Student: The target is a RelE/ParE family toxin from a type II toxin-antitoxin system of Pseudonocardiaceae, or possibly one domain of it: MLAREWDYYTAPGGGSPVAKELQKVKLSEWEVGRLDALLDLVADGMARPNIDFKYLRDGVSEVLIDGRDRTFRLFYADLGGGPLLLALHFISKKRQVDKRALDLAVKRLREWTKRHS

The starting binder is a nanobody, numbered sequentially along its chain: QVQLQESGGGLVQAGGSLRLSCAASGHTSSIFAIGWFRQAPGKEREFVGAIKRRNGKTSYADSVKDRFTISRDNAKNTVYLEMNNLKPEDTAVYYCAALVNILGNVRSADSYSYWGQGTQVTVSS

The two are predicted to dock like this:
């Protein structure tokens, strides 16, 4: 499947934690443009492995978005067999990958997958 | 807050054409995409197509691909749905909607936060 659609993890109670994470960060217009372009590259199959995105573990990948003053990480799953790219966790960090953030993304993916199996 | 108003609906013969407009007002800079959905009586609301605000990238439901075209006039904060070669099965209330979350699924009605009131399109045979 060459074209994919993004969506985000929804909690069992119906909330959208990733949407709240995005709102809390308050991206600038420039940062939104950077994120948008990278998301399109991934969805269109034009993103380069280990350059634009990186597989981490347990079905979870990341894209790294370099903002001028800060770095963002979007953890996601490419669910395969279908058109869906599932956004799992979005953070703003100025340091290396946080193991706790990756663990949360993995937990969200497992929980989501159980409800959609 | 975003407000949306559809216009341009009406009655048209099969094979004909119609252009709908979706005028956006309020906090329009927050809009990531404008989507078109339709709902026939007794059926669930279905995706028709969408256009991203920043780059104009479009997507369409397979059932309308090659017949419908979405375009925009950013100066007027207006999105258009041009419908060509209309068929009786295109009869529905058409809604435009605004998606404000960059990661939202443009094809899913649940991803859209703001909705217009709808405009009726009726295609007679």
């Amino acid at each position: 499947m060459l074209a994919r659609e993004w969506d985000y993890y929804t909690a069992p109670g119906g909330g959208s934690p990733v949407a709240k994470e995005l709102q809390k960060v308050k991206l600038s217009e420039w940062e939104v443009g950077r994120l948008d372009a990278l998301l399109d590259l991934v969805a269109d199959g034009m993103a380069r492995p280990n350059i634009d995105f990186k597989y981490l573990r347990d079905g979870v990948s990341e894209v790294l978005i370099d903002g001028r003053d800060r770095t963002f990480r979007l953890f996601y799953a490419d669910l395969g067999g279908g058109p869906l790219l599932l956004a799992l966790h979005f953070i703003s960090k100025k340091r290396q990958v946080d193991k706790r953030a990756l663990d949360l993304a993995v937990k969200r993916l497992r929980e989501w997958t159980k409800r959609h199996s | 807050q975003v407000q949306l108003q559809e216009s341009g609906g009406g009655l048209v013969q099969a094979g004909g054409s119609l252009r709908l407009s979706c005028a956006a007002s309020g906090h329009t800079s927050s809009i990531f995409a404008i989507g078109w959905f339709r709902q026939a009586p007794g059926k669930e609301r279905e995706f028709v197509g969408a256009i991203k605000r920043r780059n104009g990238k479009t997507s369409y439901a397979d059932s309308v691909k090659d017949r419908f075209t979405i375009s925009r006039d950013n100066a007027k904060n207006t999105v258009y749905l041009e419908m060509n070669n209309l068929k009786p099965e295109d009869t529905a209330v058409y809604y435009c909607a605004a998606l404000v979350n960059i990661l939202g699924n443009v094809r899913s009605a649940d991803s859209y936060s703001y909705w217009g009131q709808g405009t009726q399109v009726t295609v007679s045979s």

Where do they meet?

Tutor: The target offers a strand running from Glu5 to Tyr8, an acidic helical face with Glu29, Asp36, Asp40 and Asp44, and a hydrophobic patch including Leu22, Leu35, Leu39, Leu74 and Ala87. The nanobody's CDR1 and CDR2 face the acidic helix, while CDR3 covers the patch and strand. All the structures and binding effects here are computed, so however believable, they remain unmeasured predictions.

Student: What does Lys57→Tyr/Leu103→Trp do to the starting nanobody?

Tutor: It causes a large predicted loss, and the complex cannot be modelled reliably. In CDR2, Lys57 originally forms a salt bridge with target Asp44, while CDR3's Leu103 nestles among target Trp6, Leu22, Leu39, Leu74 and Ala87. Tyrosine removes the charge and tryptophan may overfill the pocket, but their effects cannot be separated.

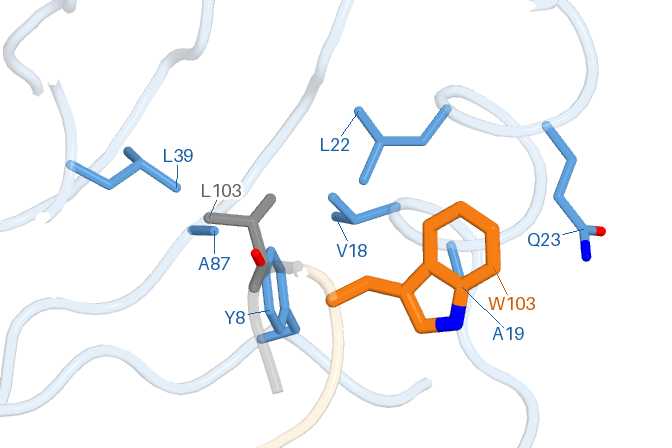
Leu103→Trp near target Leu22, Leu39 and Ala87, with the old side chain gray, the new one orange and target residues blue. Each close-up shows one of several predicted models, with close polar atoms joined by dashes; some don't hold up in repeat predictions, and the text doesn't count them.

Student: And Arg54→Tyr/Lys57→Arg, both in CDR2?

Tutor: Predicted binding is unchanged. Tyr54 gives up a salt bridge to target Glu29 and leans on Val32, while the binder's Arg53 takes over Glu29. Arg57 keeps target Asp44 and adds Asp40. Charge pairing seems to be redistributed without net benefit, so the start remains the best design so far.

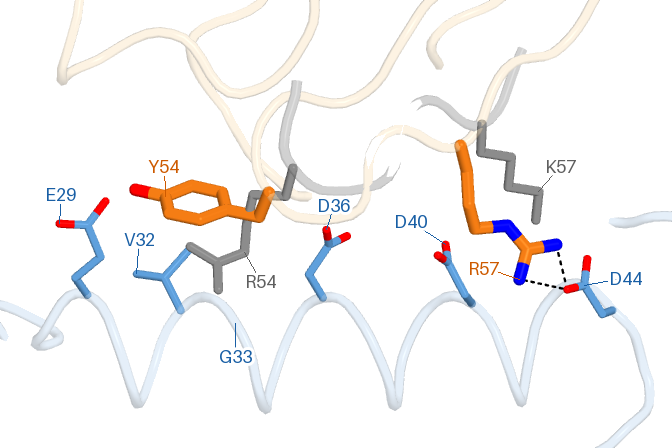
Arg54→Tyr/Lys57→Arg with target Glu29, Val32, Asp40 and Asp44.

Student: What about Ile102→His?

Tutor: Predicted binding is reduced, with no trustworthy placement of the binder. Ile102, in CDR3, lies against target Leu22, Leu35, Asp36 and Leu39. A polar ring probably suits that mostly greasy surface less well than a branched hydrocarbon.

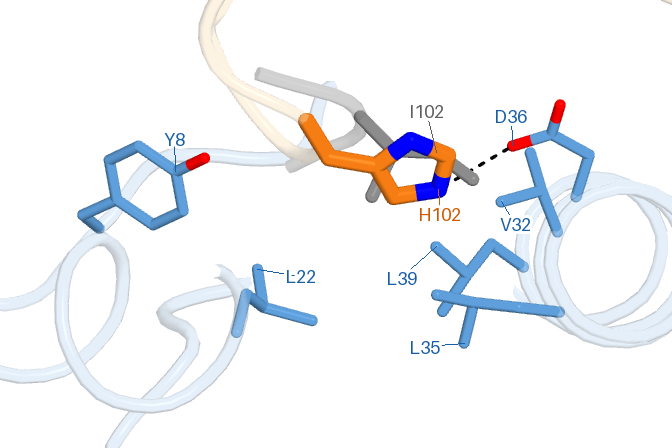
Ile102→His with target Leu22, Leu35, Asp36 and Leu39.

Student: How does Asn55→Asp/Val106→Thr fare?

Tutor: This mutant gives a predicted loss. CDR2's Asn55 hydrogen-bonds to target Asp40, whereas Asp55 puts a negative charge near both Asp36 and Asp40. The binder's Arg54 also switches from target Glu29 to Asp36. CDR3 position 106 only grazes target Glu5 either way, so repulsion is the likelier cause, though it is not isolated.

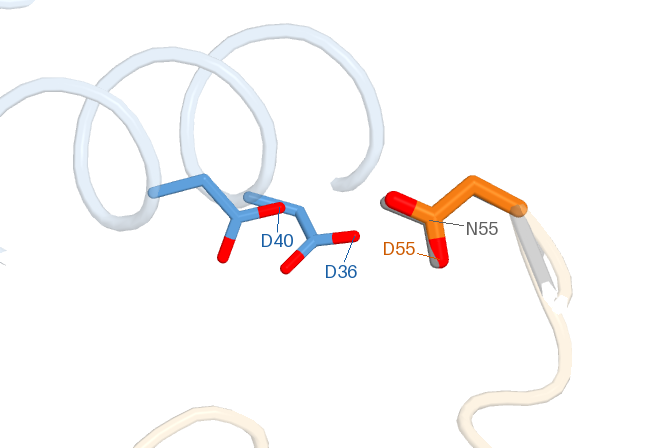
Asn55→Asp beside target Asp36 and Asp40.

Student: What happens with Arg107→Tyr?

Tutor: Predicted binding is reduced, and the pose becomes uncertain. CDR3's Arg107 rests against target Glu5 and forms a salt bridge with it. Tyrosine offers bulk but no positive charge, which suggests the charge helps hold this end of the strand.

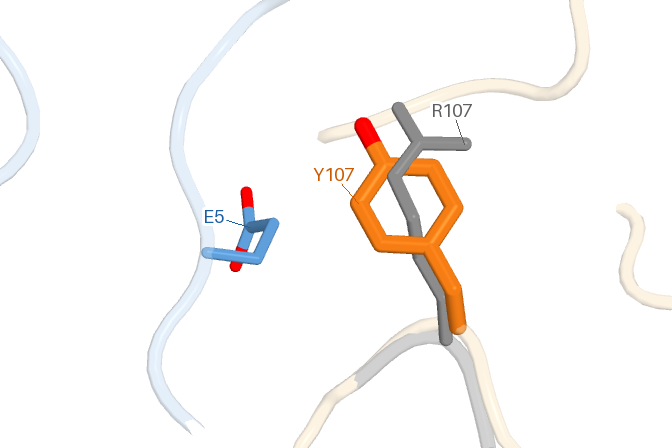
Arg107→Tyr beside target Glu5.

Student: And Gly104→Ala?

Tutor: It leaves predicted binding unchanged. Gly104, in CDR3, brushes target Trp6 and Tyr8. Alanine's methyl settles against Tyr8, and the binder's Lys57 gains a salt bridge to target Asp40. There is apparently room for a methyl, but the mutation is not kept.

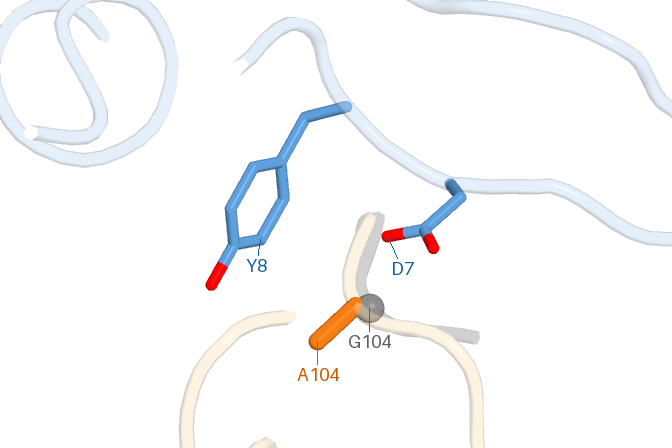
Gly104→Ala near target Asp7 and Tyr8.

Student: What does Phe32→Asp/Arg107→Tyr give?

Tutor: A large predicted loss, without a dependable model of the complex. CDR1's Phe32 normally lies against target Asp36, and Arg107 pairs with target Glu5. The result is worse than Tyr107 alone, so Asp32 seems to add harm, plausibly by setting one carboxylate beside another.

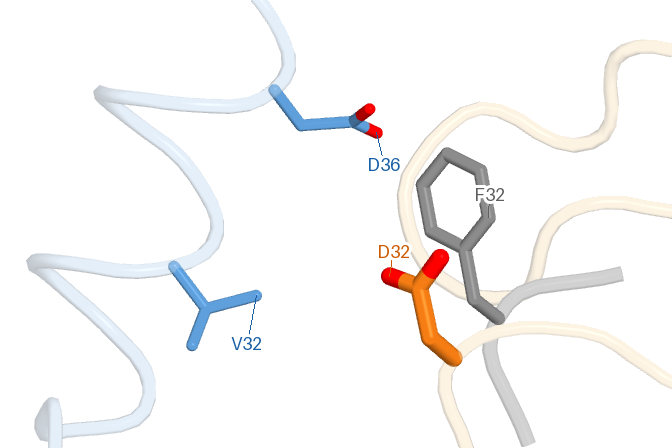
Phe32→Asp near target Val32 and Asp36.

Student: How about Lys57→His/Asn101→Tyr?

Tutor: Here predicted binding is reduced. Mostly uncharged and shorter than lysine, His57 loses the salt bridge to target Asp44 and only skims that residue and Asp40. In CDR3, Tyr101 contacts target Tyr8 as asparagine does. The lost charge pair is a reasonable suspect, though the ring could contribute.

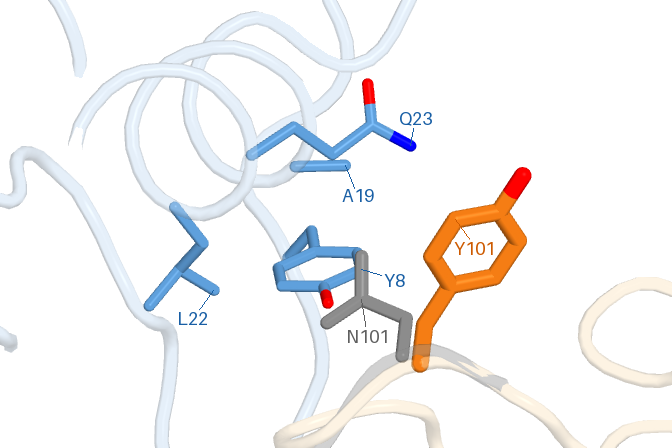
Asn101→Tyr near target Tyr8, Ala19, Leu22 and Gln23.

Student: What comes of Gly104→Ala/Val106→Gln?

Tutor: Predicted binding is improved, making this the best design so far. Ala104 lightly touches target Tyr8 and Ala19, and Gln106 has no lasting target contact, where valine grazes Glu5. The surroundings shift: binder Asn101 leaves target Tyr8 to hydrogen-bond with the Ala19 backbone, and binder Leu103 trades Trp6 for Tyr8. In CDR2, Lys57 gains target Asp40 while Arg54 loses Glu29. Since Ala104 alone makes no difference, Gln106 appears to matter, perhaps through loop shape; its own contacts offer no explanation.

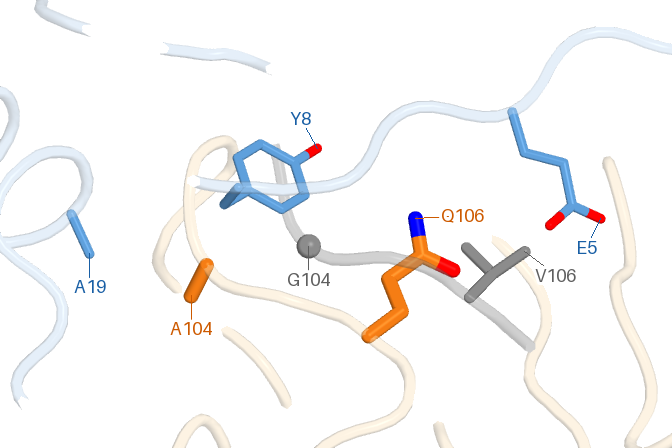
Gly104→Ala/Val106→Gln with target Glu5, Tyr8 and Ala19.

Student: With those carried forward, what does Phe32→Lys/Asn105→Tyr do?

Tutor: The predicted loss is large, and no reliable pose emerges. Phe32's ring against target Asp36 is removed, as is the CDR3 asparagine that hydrogen-bonds to target Asp7 and touches Tyr8. Lysine might seem suited to an aspartate, but either it or a bulky tyrosine along the strand could be responsible.

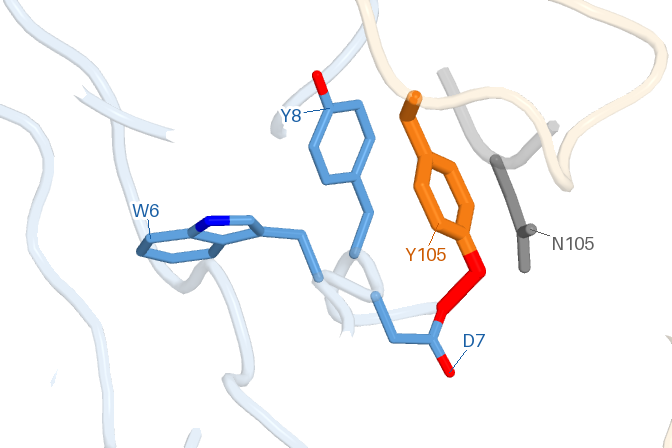
Asn105→Tyr beside target Trp6, Asp7 and Tyr8.

Student: And Phe32→Trp?

Tutor: Predicted binding is reduced. The larger ring contacts target Val32 in place of Asp36. Being aromatic is apparently not enough, and phenylalanine's size may fit this part of the helix better.

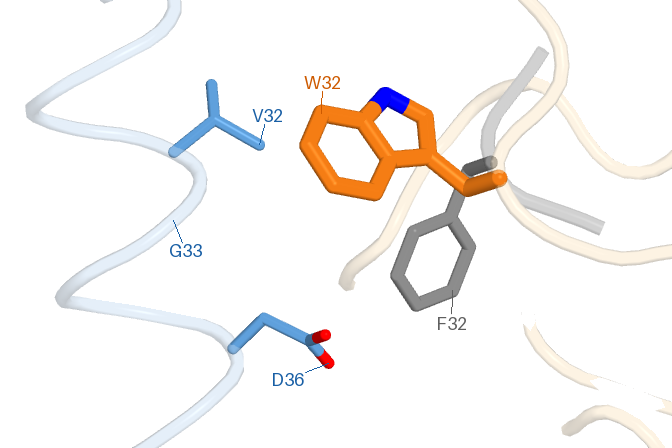
Phe32→Trp with target Val32, Gly33 and Asp36.

Student: What about Ala104→Gly, keeping Gln106?

Tutor: That brings a predicted loss. Glycine brushes target Trp6 and Tyr8 instead of Tyr8 and Ala19. Several starting contacts return, but binder Asn101 loses its hold on target Ala19, and Lys57 its bridge to target Asp40. So alanine helps alongside Gln106 despite being neutral alone, possibly by restricting the loop's flexibility. It stays.

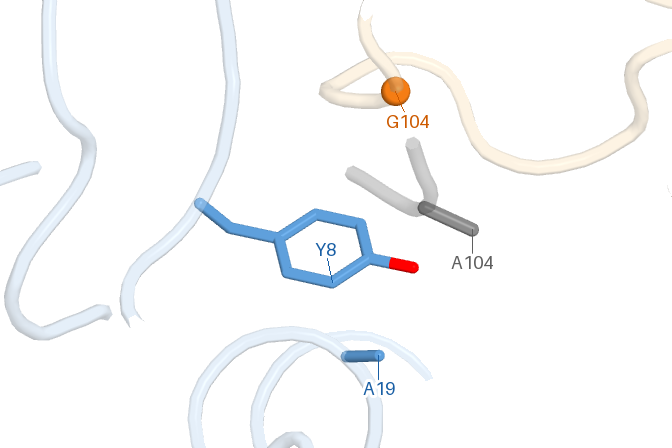
Ala104→Gly near target Tyr8 and Ala19.

Student: How does Ser29→Arg turn out?

Tutor: Predicted binding is unchanged. In CDR1, the serine hardly reaches the target's Glu29, whereas arginine forms a salt bridge with it. An exposed pair at the rim may gain little over contact with water. The mutation is not kept.

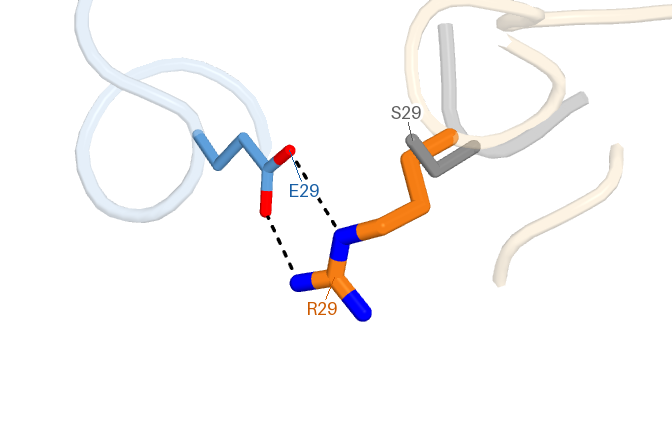
Binder Ser29→Arg beside target Glu29.

Student: And Ser111→Arg?

Tutor: This is a predicted gain, and the mutant becomes the best design so far. CDR3's Ser111 makes no consistent target contact, but arginine reaches the strand, forming a salt bridge with Asp7 and lying against Tyr8. Binder Asn101 returns from target Ala19 to Tyr8, and Leu103 leaves Tyr8 for target Leu39 and Ala87. The long, charged side chain seems to suit an acid with an aromatic neighbor.

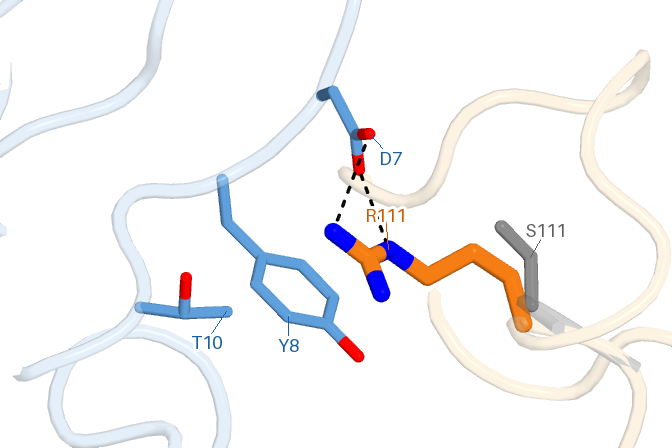
Ser111→Arg near target Asp7, Tyr8 and Thr10, with the old binder laid onto the new pose.

Student: With Arg111 in place, what does Asn105→Asp do?

Tutor: Predicted binding is sharply reduced, and the binder's placement is uncertain. Asn105 now hydrogen-bonds to target Glu5, and its backbone bonds to the Trp6 backbone and to Asp7. Aspartate has nearly the same shape, but brings negative charge between those acids and lacks the amide's hydrogen-bond donor. That probably unsettles the strand pairing.

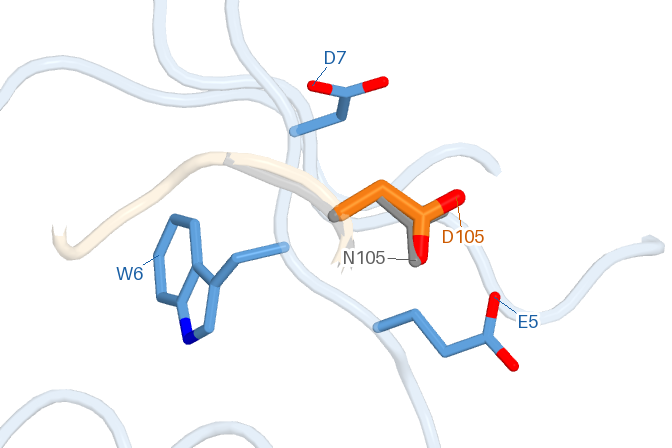
Asn105→Asp near target Glu5, Trp6 and Asp7, with the mutant laid onto the earlier design's pose.

Student: What about Arg111→Tyr?

Tutor: A large predicted loss follows. Tyrosine still touches target Asp7 and Tyr8, but a hydrogen bond replaces the salt bridge. Binder Asn105 loses its backbone bonds to target Trp6 and Asp7, even as Ile102 gains one to Tyr8 and Leu103 adds contacts with Trp6 and Tyr8. Both the missing charge and the disturbed strand pairing may contribute.

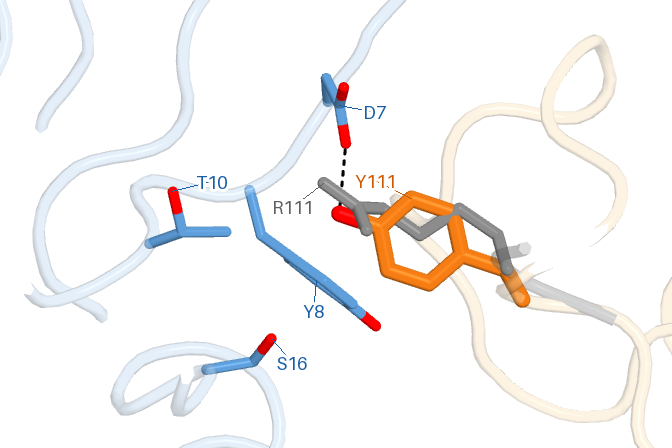
Arg111→Tyr with target Asp7, Tyr8 and Thr10.

Student: How does Asn101→Trp/Arg107→Asn compare?

Tutor: Predicted binding is reduced. Trp101 extends beyond target Tyr8 to Ala19 and Gln23, while Asn107 holds target Glu5 by a hydrogen bond instead of a salt bridge. Losing the charge fits the Tyr107 result, but tryptophan's own effect is unknown despite its wider contact.

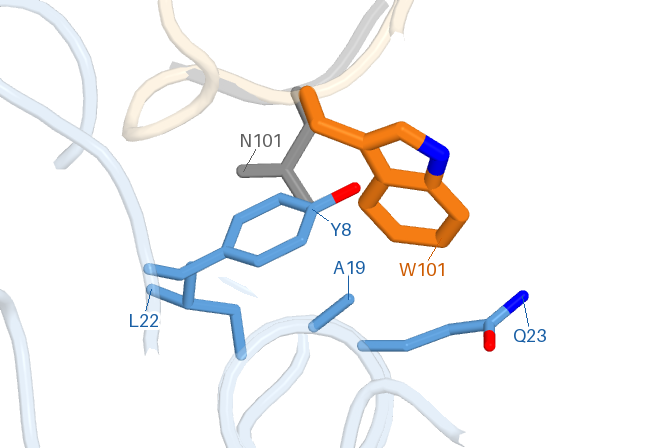
Asn101→Trp near target Tyr8, Ala19, Leu22 and Gln23.

Student: And Leu103→Gly?

Tutor: Predicted binding is greatly reduced. Glycine makes a backbone hydrogen bond with target Asp7, but abandons the pocket of Leu22, Leu39, Leu74 and Ala87. Binder Lys57 also loses its bridge to target Asp40. Leucine appears to be a hydrophobic anchor that backbone bonding cannot replace.

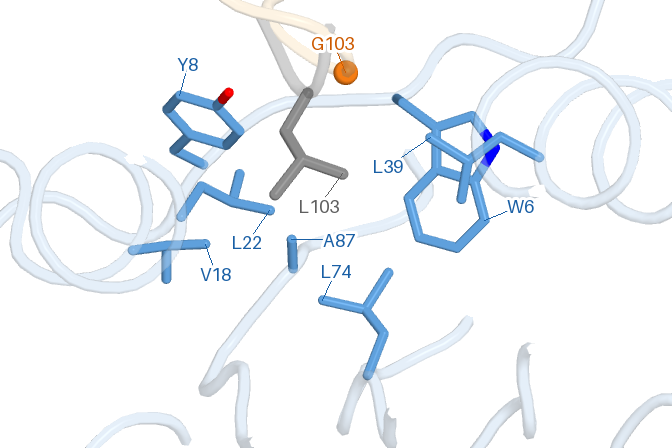
Leu103→Gly with target Leu22, Leu39, Leu74 and Ala87.

Student: Which design is best overall?

Tutor: The one carrying Gly104→Ala/Val106→Gln/Ser111→Arg, with a large predicted gain over the start and a confidently modelled interface: QVQLQESGGGLVQAGGSLRLSCAASGHTSSIFAIGWFRQAPGKEREFVGAIKRRNGKTSYADSVKDRFTISRDNAKNTVYLEMNNLKPEDTAVYYCAALVNILANQRSADRYSYWGQGTQVTVSS

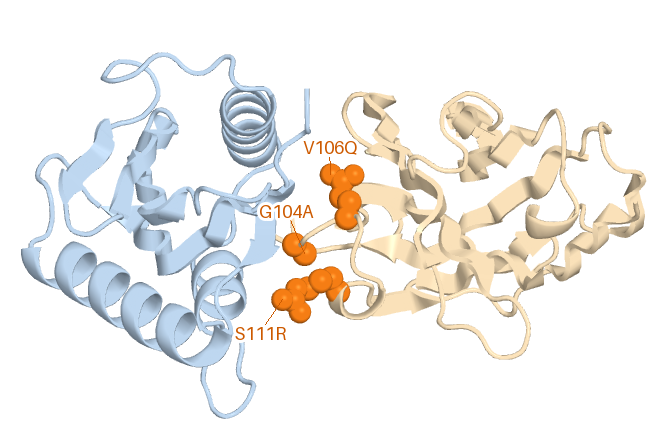
The whole final complex, with the target pale blue, the binder pale orange and side chains that differ from the start as orange spheres.

Student: So what does this target want from a binder?

Tutor: The predictions favor a hydrophobic center flanked by positive charge. Binder Ile102 covers target Leu35 and Leu39, and Leu103 fills the adjoining pocket. Along the target strand, they favor neutral Asn105 for hydrogen bonding, Arg107 for Glu5, and Arg111 for Asp7 and Tyr8, with Ala104 and Gln106 together in the loop.

On the target's acidic helix, they favor Phe32 against Asp36, Lys52 pairing with Asp36 and Asp40, neutral Asn55 at Asp40, and a positive residue at 57 for Asp40 and Asp44. Binder Arg53 and Arg54 pair with target Glu29, though another arginine there brings no predicted gain.

They disfavor acidic residues at binder positions 32, 55 and 105, histidine at 102, an emptied pocket at 103, a larger ring at 32, and tyrosine in place of Arg107 or Arg111.